The target is the ribonuclease VapC from the Terrabacteria group: MIVTDASAVLDVLLHPSDVPALVERILTSGDAVAAPDLLDVEVLSVLRRWERRGEISARRGGQVLDDLQLLPIVRHPARPLVRAAWALRHTLTAYDAQYVALAKALSATLATTDGRMAKAARAAGVQAV

The starting nanobody, numbered sequentially along its chain: EVQLAESGGGLVEPGGSLRLSCAASGRDISSFNVGWGRQAPGKQRELVATILNRGNALYVDSVKGRFTISRDNAKNTVYLQMNSLKPEDTAVYYCNASSMDDPFQQQQSWGQGTQVTVSS

All structures and binding outcomes here are computed predictions, untested by experiment.

What does F32Y/P103R/F104P do to the nanobody's binding?

Prediction: It greatly impairs binding, and no reliable pose emerges. In the starting design, CDR3's Pro103 makes a backbone hydrogen bond with target Arg75, while Phe104 lies against target Asp37, Arg75, His76 and Pro77. Moving the proline and removing the aromatic ring may distort this loop. Binder Phe32 only grazes the target.

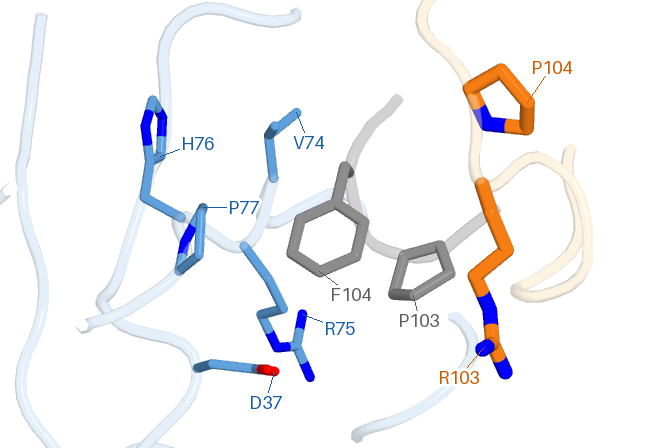
F104P and P103R overlaid on the earlier pose near target Asp37 and Val74 to Pro77, with old side chains gray, new ones orange and target residues blue. Dashes in these pictures mark polar contacts in a single prediction; the text follows the consensus of the predictions, so the two can differ.

Would F32T/N53G/F104M be a step backward?

Prediction: Yes, a long one, with no dependable pose. Binder Phe32 and Asn53 have only marginal contacts to lose, so suspicion falls on replacing the Phe104 ring with flexible methionine, though no mutation is tested alone.

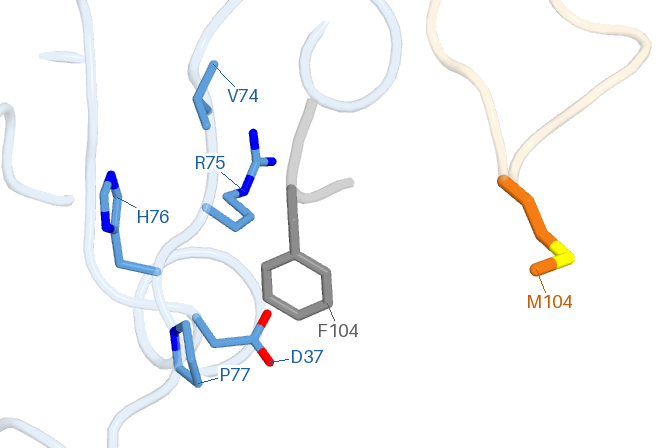
F104M overlaid on the earlier pose beside target Asp37, Arg75, His76 and Pro77.

How does G55H/L58E/F104W rate: helps, hurts or neutral?

Prediction: It hurts badly, leaving the placement uncertain. In CDR2, Gly55 hydrogen-bonds through its backbone to target Asp67, and Leu58 rests on target Val12, Pro16, Val23 and Leu27. A charged glutamate probably suits that greasy patch poorly, and the larger side chains at binder positions 55 and 104 may add strain.

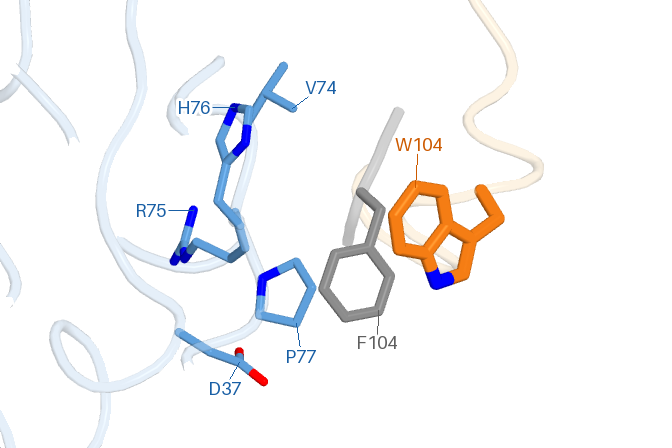
F104W overlaid on the earlier pose near target Asp37 and Val74 to Pro77.

Suppose N53Y/L58F/Q106Y is swapped in. Is that an upgrade?

Prediction: No, a downgrade, without a trustworthy pose. Phenylalanine keeps binder position 58 hydrophobic but may be too bulky for leucine's site. Rings also replace binder Asn53, near target Asp67, and Gln106, against target Pro72, so the cause is unresolved.

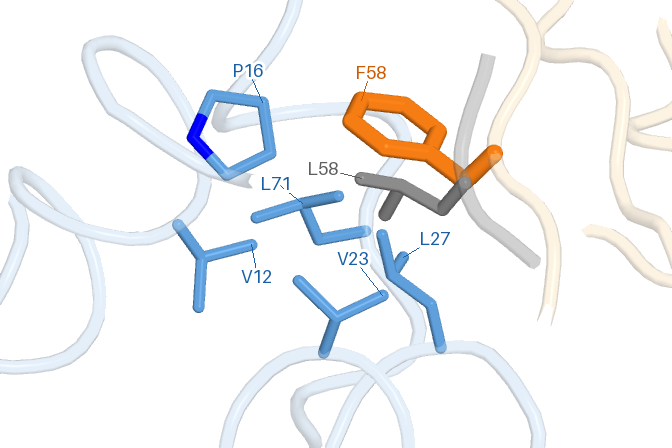
L58F among target Val12, Pro16, Val23, Leu27 and Leu71.

What effect does F32L/N56T/F104D have on binding?

Prediction: It impairs binding severely, and the model cannot settle on a pose. Aspartate removes the binder's Phe104 ring and could bring a negative charge near target Asp37. Binder Phe32 and Asn56 merely brush target Leu70 and Pro16, respectively.

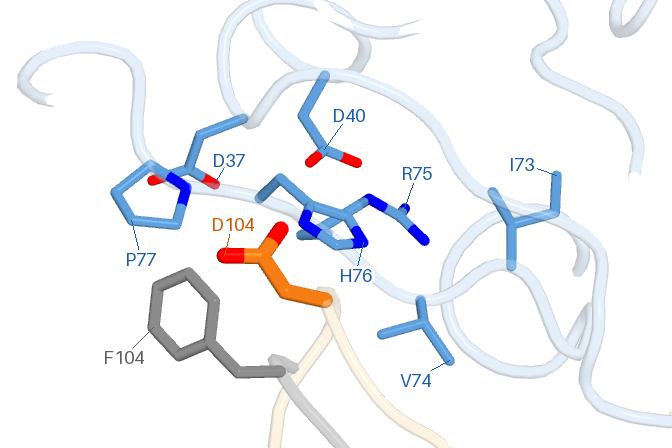
F104D overlaid on the earlier pose near target Asp37, Asp40 and Ile73 to Pro77.

Would L52N/N53I/Y59F set the binder back?

Prediction: Yes, binding worsens sharply, with no credible pose. Binder Leu52 sits against target Asp67 and Leu71, and polar asparagine plausibly gives up useful nonpolar packing. Binder Asn53 and Tyr59 make only faint contact beforehand.

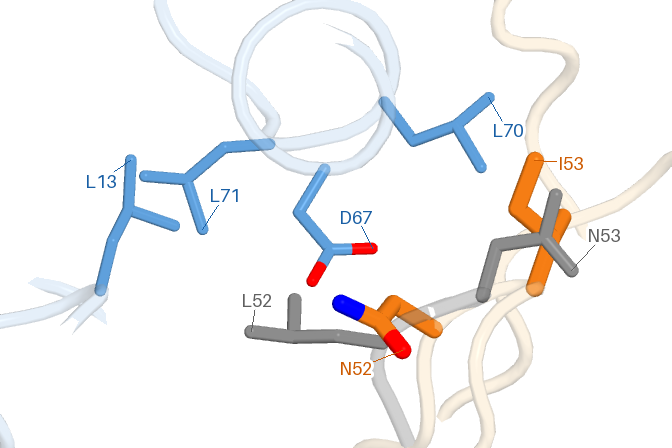
L52N and N53I overlaid on the earlier pose near target Leu13, Asp67, Leu70 and Leu71.

Is N56Y/L58I/F104W helpful, harmful or neutral?

Prediction: Very harmful, again with no reliable pose. Isoleucine branches closer to the backbone than binder Leu58 does and may fit the patch around target Val23 less well. The larger rings at binder positions 56 and 104 could equally be responsible.

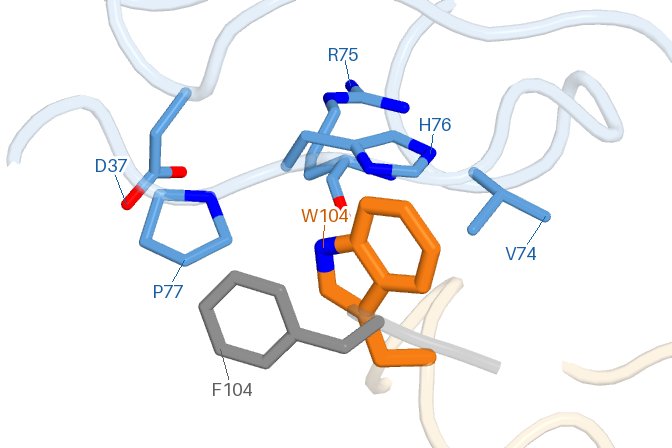
F104W overlaid on the earlier pose beside target Asp37, Arg75, His76 and Pro77.

If R54Y/A57T/Q106V goes in, is binding upgraded?

Prediction: Yes, a large upgrade, and this candidate replaces the starting design as the incumbent. Binder Tyr54 keeps arginine's contacts with target Gln63 and Asp66 and its backbone hydrogen bond to Asp67, and now packs against Asp67 too. Binder Thr57 skims target Pro16, while Val106 adds target Asp31 to the Pro72 contact.

The binder's framework Leu47 gains packing and a backbone hydrogen bond with target Leu27, although CDR3 loses its contacts with target Val74 and Asp37. Closer CDR2 and framework packing may explain the gain.

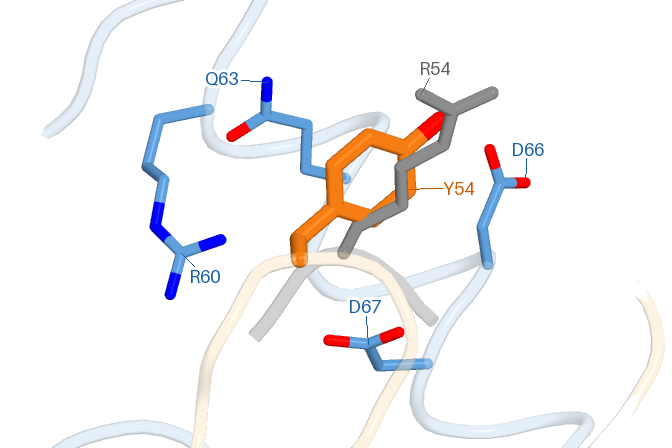
R54Y beside target Arg60, Gln63, Asp66 and Asp67.

What does L52E/P103M/F104K do to the incumbent's binding?

Prediction: It greatly impairs binding, and no convincing pose remains. Glutamate replaces binder Leu52 against target Asp67, Leu70 and Leu71, while lysine replaces binder Phe104 beside target Arg75. Both risk repulsion between like charges. Losing binder Pro103 may also loosen the backbone that bonds to target Arg75.

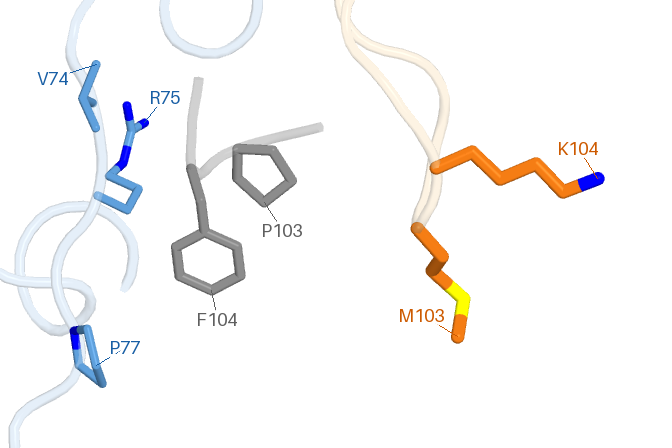
F104K and P103M overlaid on the earlier pose near target Val74, Arg75 and Pro77.

Would N33S/S98A/M100L be a step backward?

Prediction: No, a step forward, giving a new incumbent with a shifted pose. Binder Leu100 lies on target Gln69 and Leu70, whereas methionine lay on Pro72. Binder Ser33 touches target Leu70 more lightly than asparagine did, and Ala98 still just grazes it.

Binder Leu52 trades target Leu70 and Leu71 for Leu13, and Thr50 leaves target Leu27. Binder Asn53 gains hydrogen bonds to target Gln63 and Asp67. The benefit may come from this reseating as a whole.

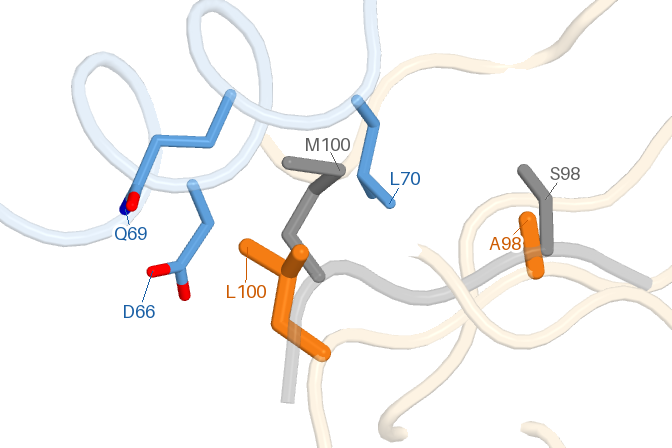
M100L and S98A near target Asp66, Gln69 and Leu70, with the old binder overlaid on the new pose.

How does N53T/Y54L/N56T rate: helps, hurts or neutral?

Prediction: It helps, and the candidate becomes the incumbent. Binder Thr53 keeps the hydrogen bonds to target Asp67 but releases Gln63. Leu54 packs on target Gln63, Val64 and Asp67, giving up tyrosine's reach to Leu14 and Arg60.

Binder Thr56 keeps a hydrogen bond to the backbone of target Leu13, loses the one to Leu14, and packs on Leu13 as well as Pro16. Binder Leu58 regains target Val12. These compact side chains may let CDR2 sit more snugly. N56T also appears in an earlier losing candidate, so context matters.

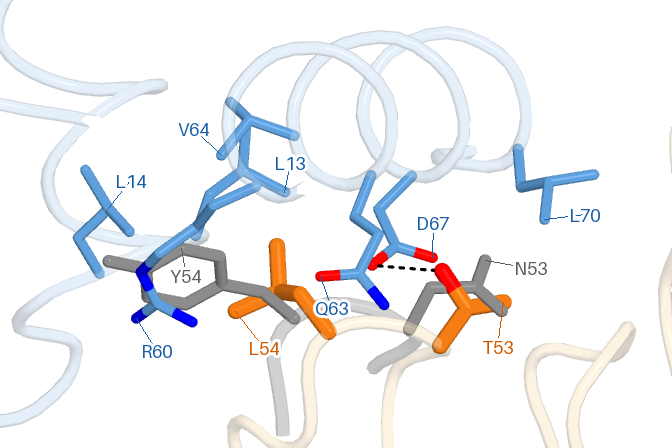
Y54L and N53T near target Leu13, Leu14, Arg60, Gln63, Val64, Asp67 and Leu70.

Suppose L52V/T56V/L58A is introduced. Is that an upgrade?

Prediction: No, a steep downgrade. Binder Val56 resembles threonine in shape but lacks its hydroxyl, and the hydrogen bond to target Leu13 disappears. Ala58 keeps target Leu27 but loses Val12, Pro16 and Val23, while Val52 exchanges target Leu13 for Leu27. The binder's framework Leu47 and Val60 also lose their packing. New contacts elsewhere apparently cannot compensate.

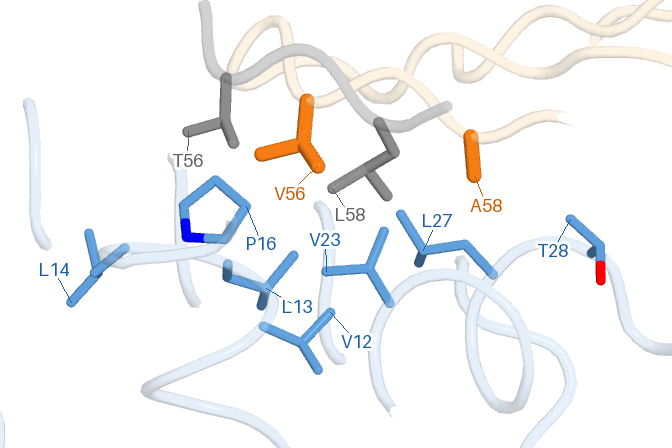
T56V and L58A near target Val12, Leu13, Pro16, Val23 and Leu27.

How does L54Y/A98V/D102E affect binding?

Prediction: It impairs binding. Binder Tyr54 retains only target Gln63, losing leucine's Val64 contact and its packing and backbone bond with Asp67. Binder Thr53 and Thr56 lose some packing too. Val98 gains packing on target Leu70, and binder position 102 has no steady contact either way. Tyrosine accompanies a gain when it replaces arginine, but leucine seems to suit this setting better.

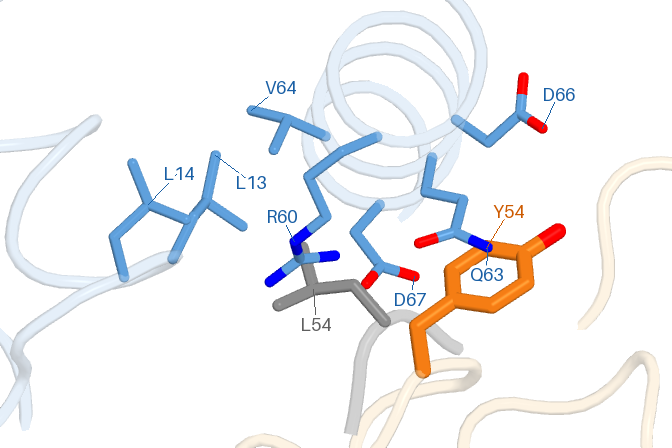
L54Y near target Leu13, Leu14, Arg60, Gln63, Val64 and Asp67.

Would Y59W/A98L/L100M lose ground?

Prediction: No, it is more like standing still, and the incumbent stays. Binder Leu98 picks up packing on target Leu70 as Met100 gives it up, keeping only Gln69, so the two may offset each other. Binder Trp59, like tyrosine, hardly meets the target.

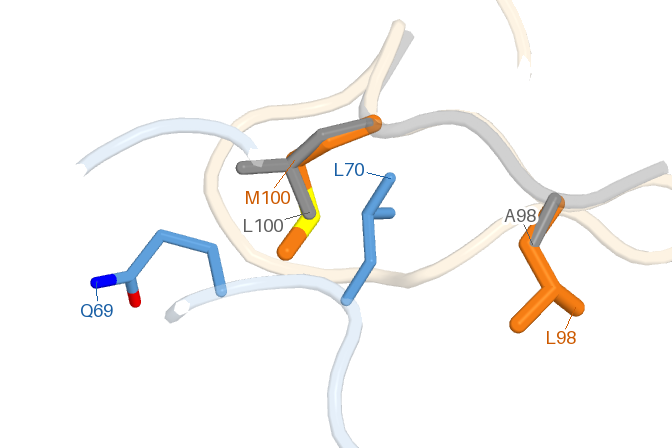
L100M and A98L beside target Gln69 and Leu70.

Does L54F/Y59G/S99V help, hurt or make no difference?

Prediction: It hurts. Binder Phe54 reaches target Leu14 and Arg60 and adds a backbone hydrogen bond to Arg60, but loses packing on Asp67. Binder positions 59 and 99 remain peripheral. The contacts do not clearly explain the decline, though glycine could make CDR2 less rigid.

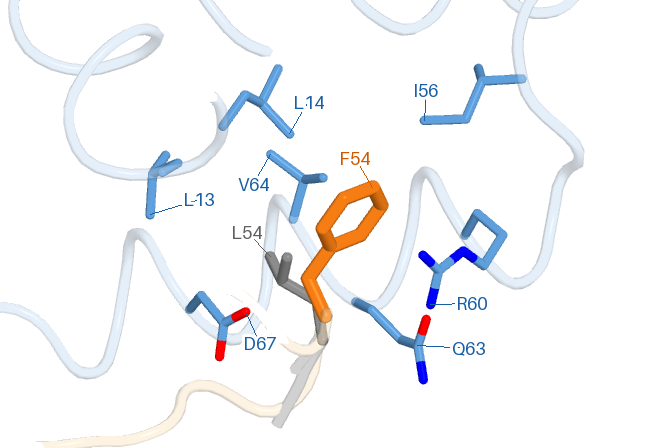
L54F near target Leu13, Leu14, Ile56, Arg60, Gln63, Val64 and Asp67.

The best design overall is the N53T/Y54L/N56T candidate, which also carries N33S/A57T/S98A/M100L/Q106V. It has a confidently modelled interface and is predicted to bind far better than the start: EVQLAESGGGLVEPGGSLRLSCAASGRDISSFSVGWGRQAPGKQRELVATILTLGTTLYVDSVKGRFTISRDNAKNTVYLQMNSLKPEDTAVYYCNAASLDDPFQVQQSWGQGTQVTVSS

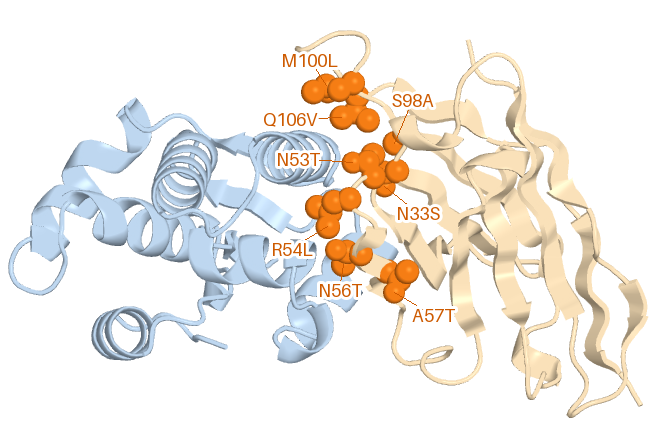
The whole final complex, with the target pale blue, the binder pale orange and side chains that differ from the start as orange spheres.

The predictions favor a binder whose CDR2 lies against this target's helices. Leucine at binder position 58 covers target Val12, Pro16, Val23 and Leu27, supported by framework Leu47 and Val60 on target Leu27. Leucines at binder positions 52 and 54 cover target Leu13, Gln63, Val64 and Asp67. Small hydrogen-bonding side chains suit binder positions 53 and 56, where threonines engage target Asp67 and the Leu13 backbone. In CDR3, nonpolar Leu100 and Val106 meet target Leu70.

The predictions disfavor charged, smaller or differently shaped replacements for binder Leu52 and Leu58, loss of the Thr56 hydroxyl, and an aromatic ring in place of Leu54. Every candidate replacing binder Phe104 also fares poorly, although that residue has no steady contact in the final pose. Because the mutations always come in groups, these preferences for individual positions remain inferences.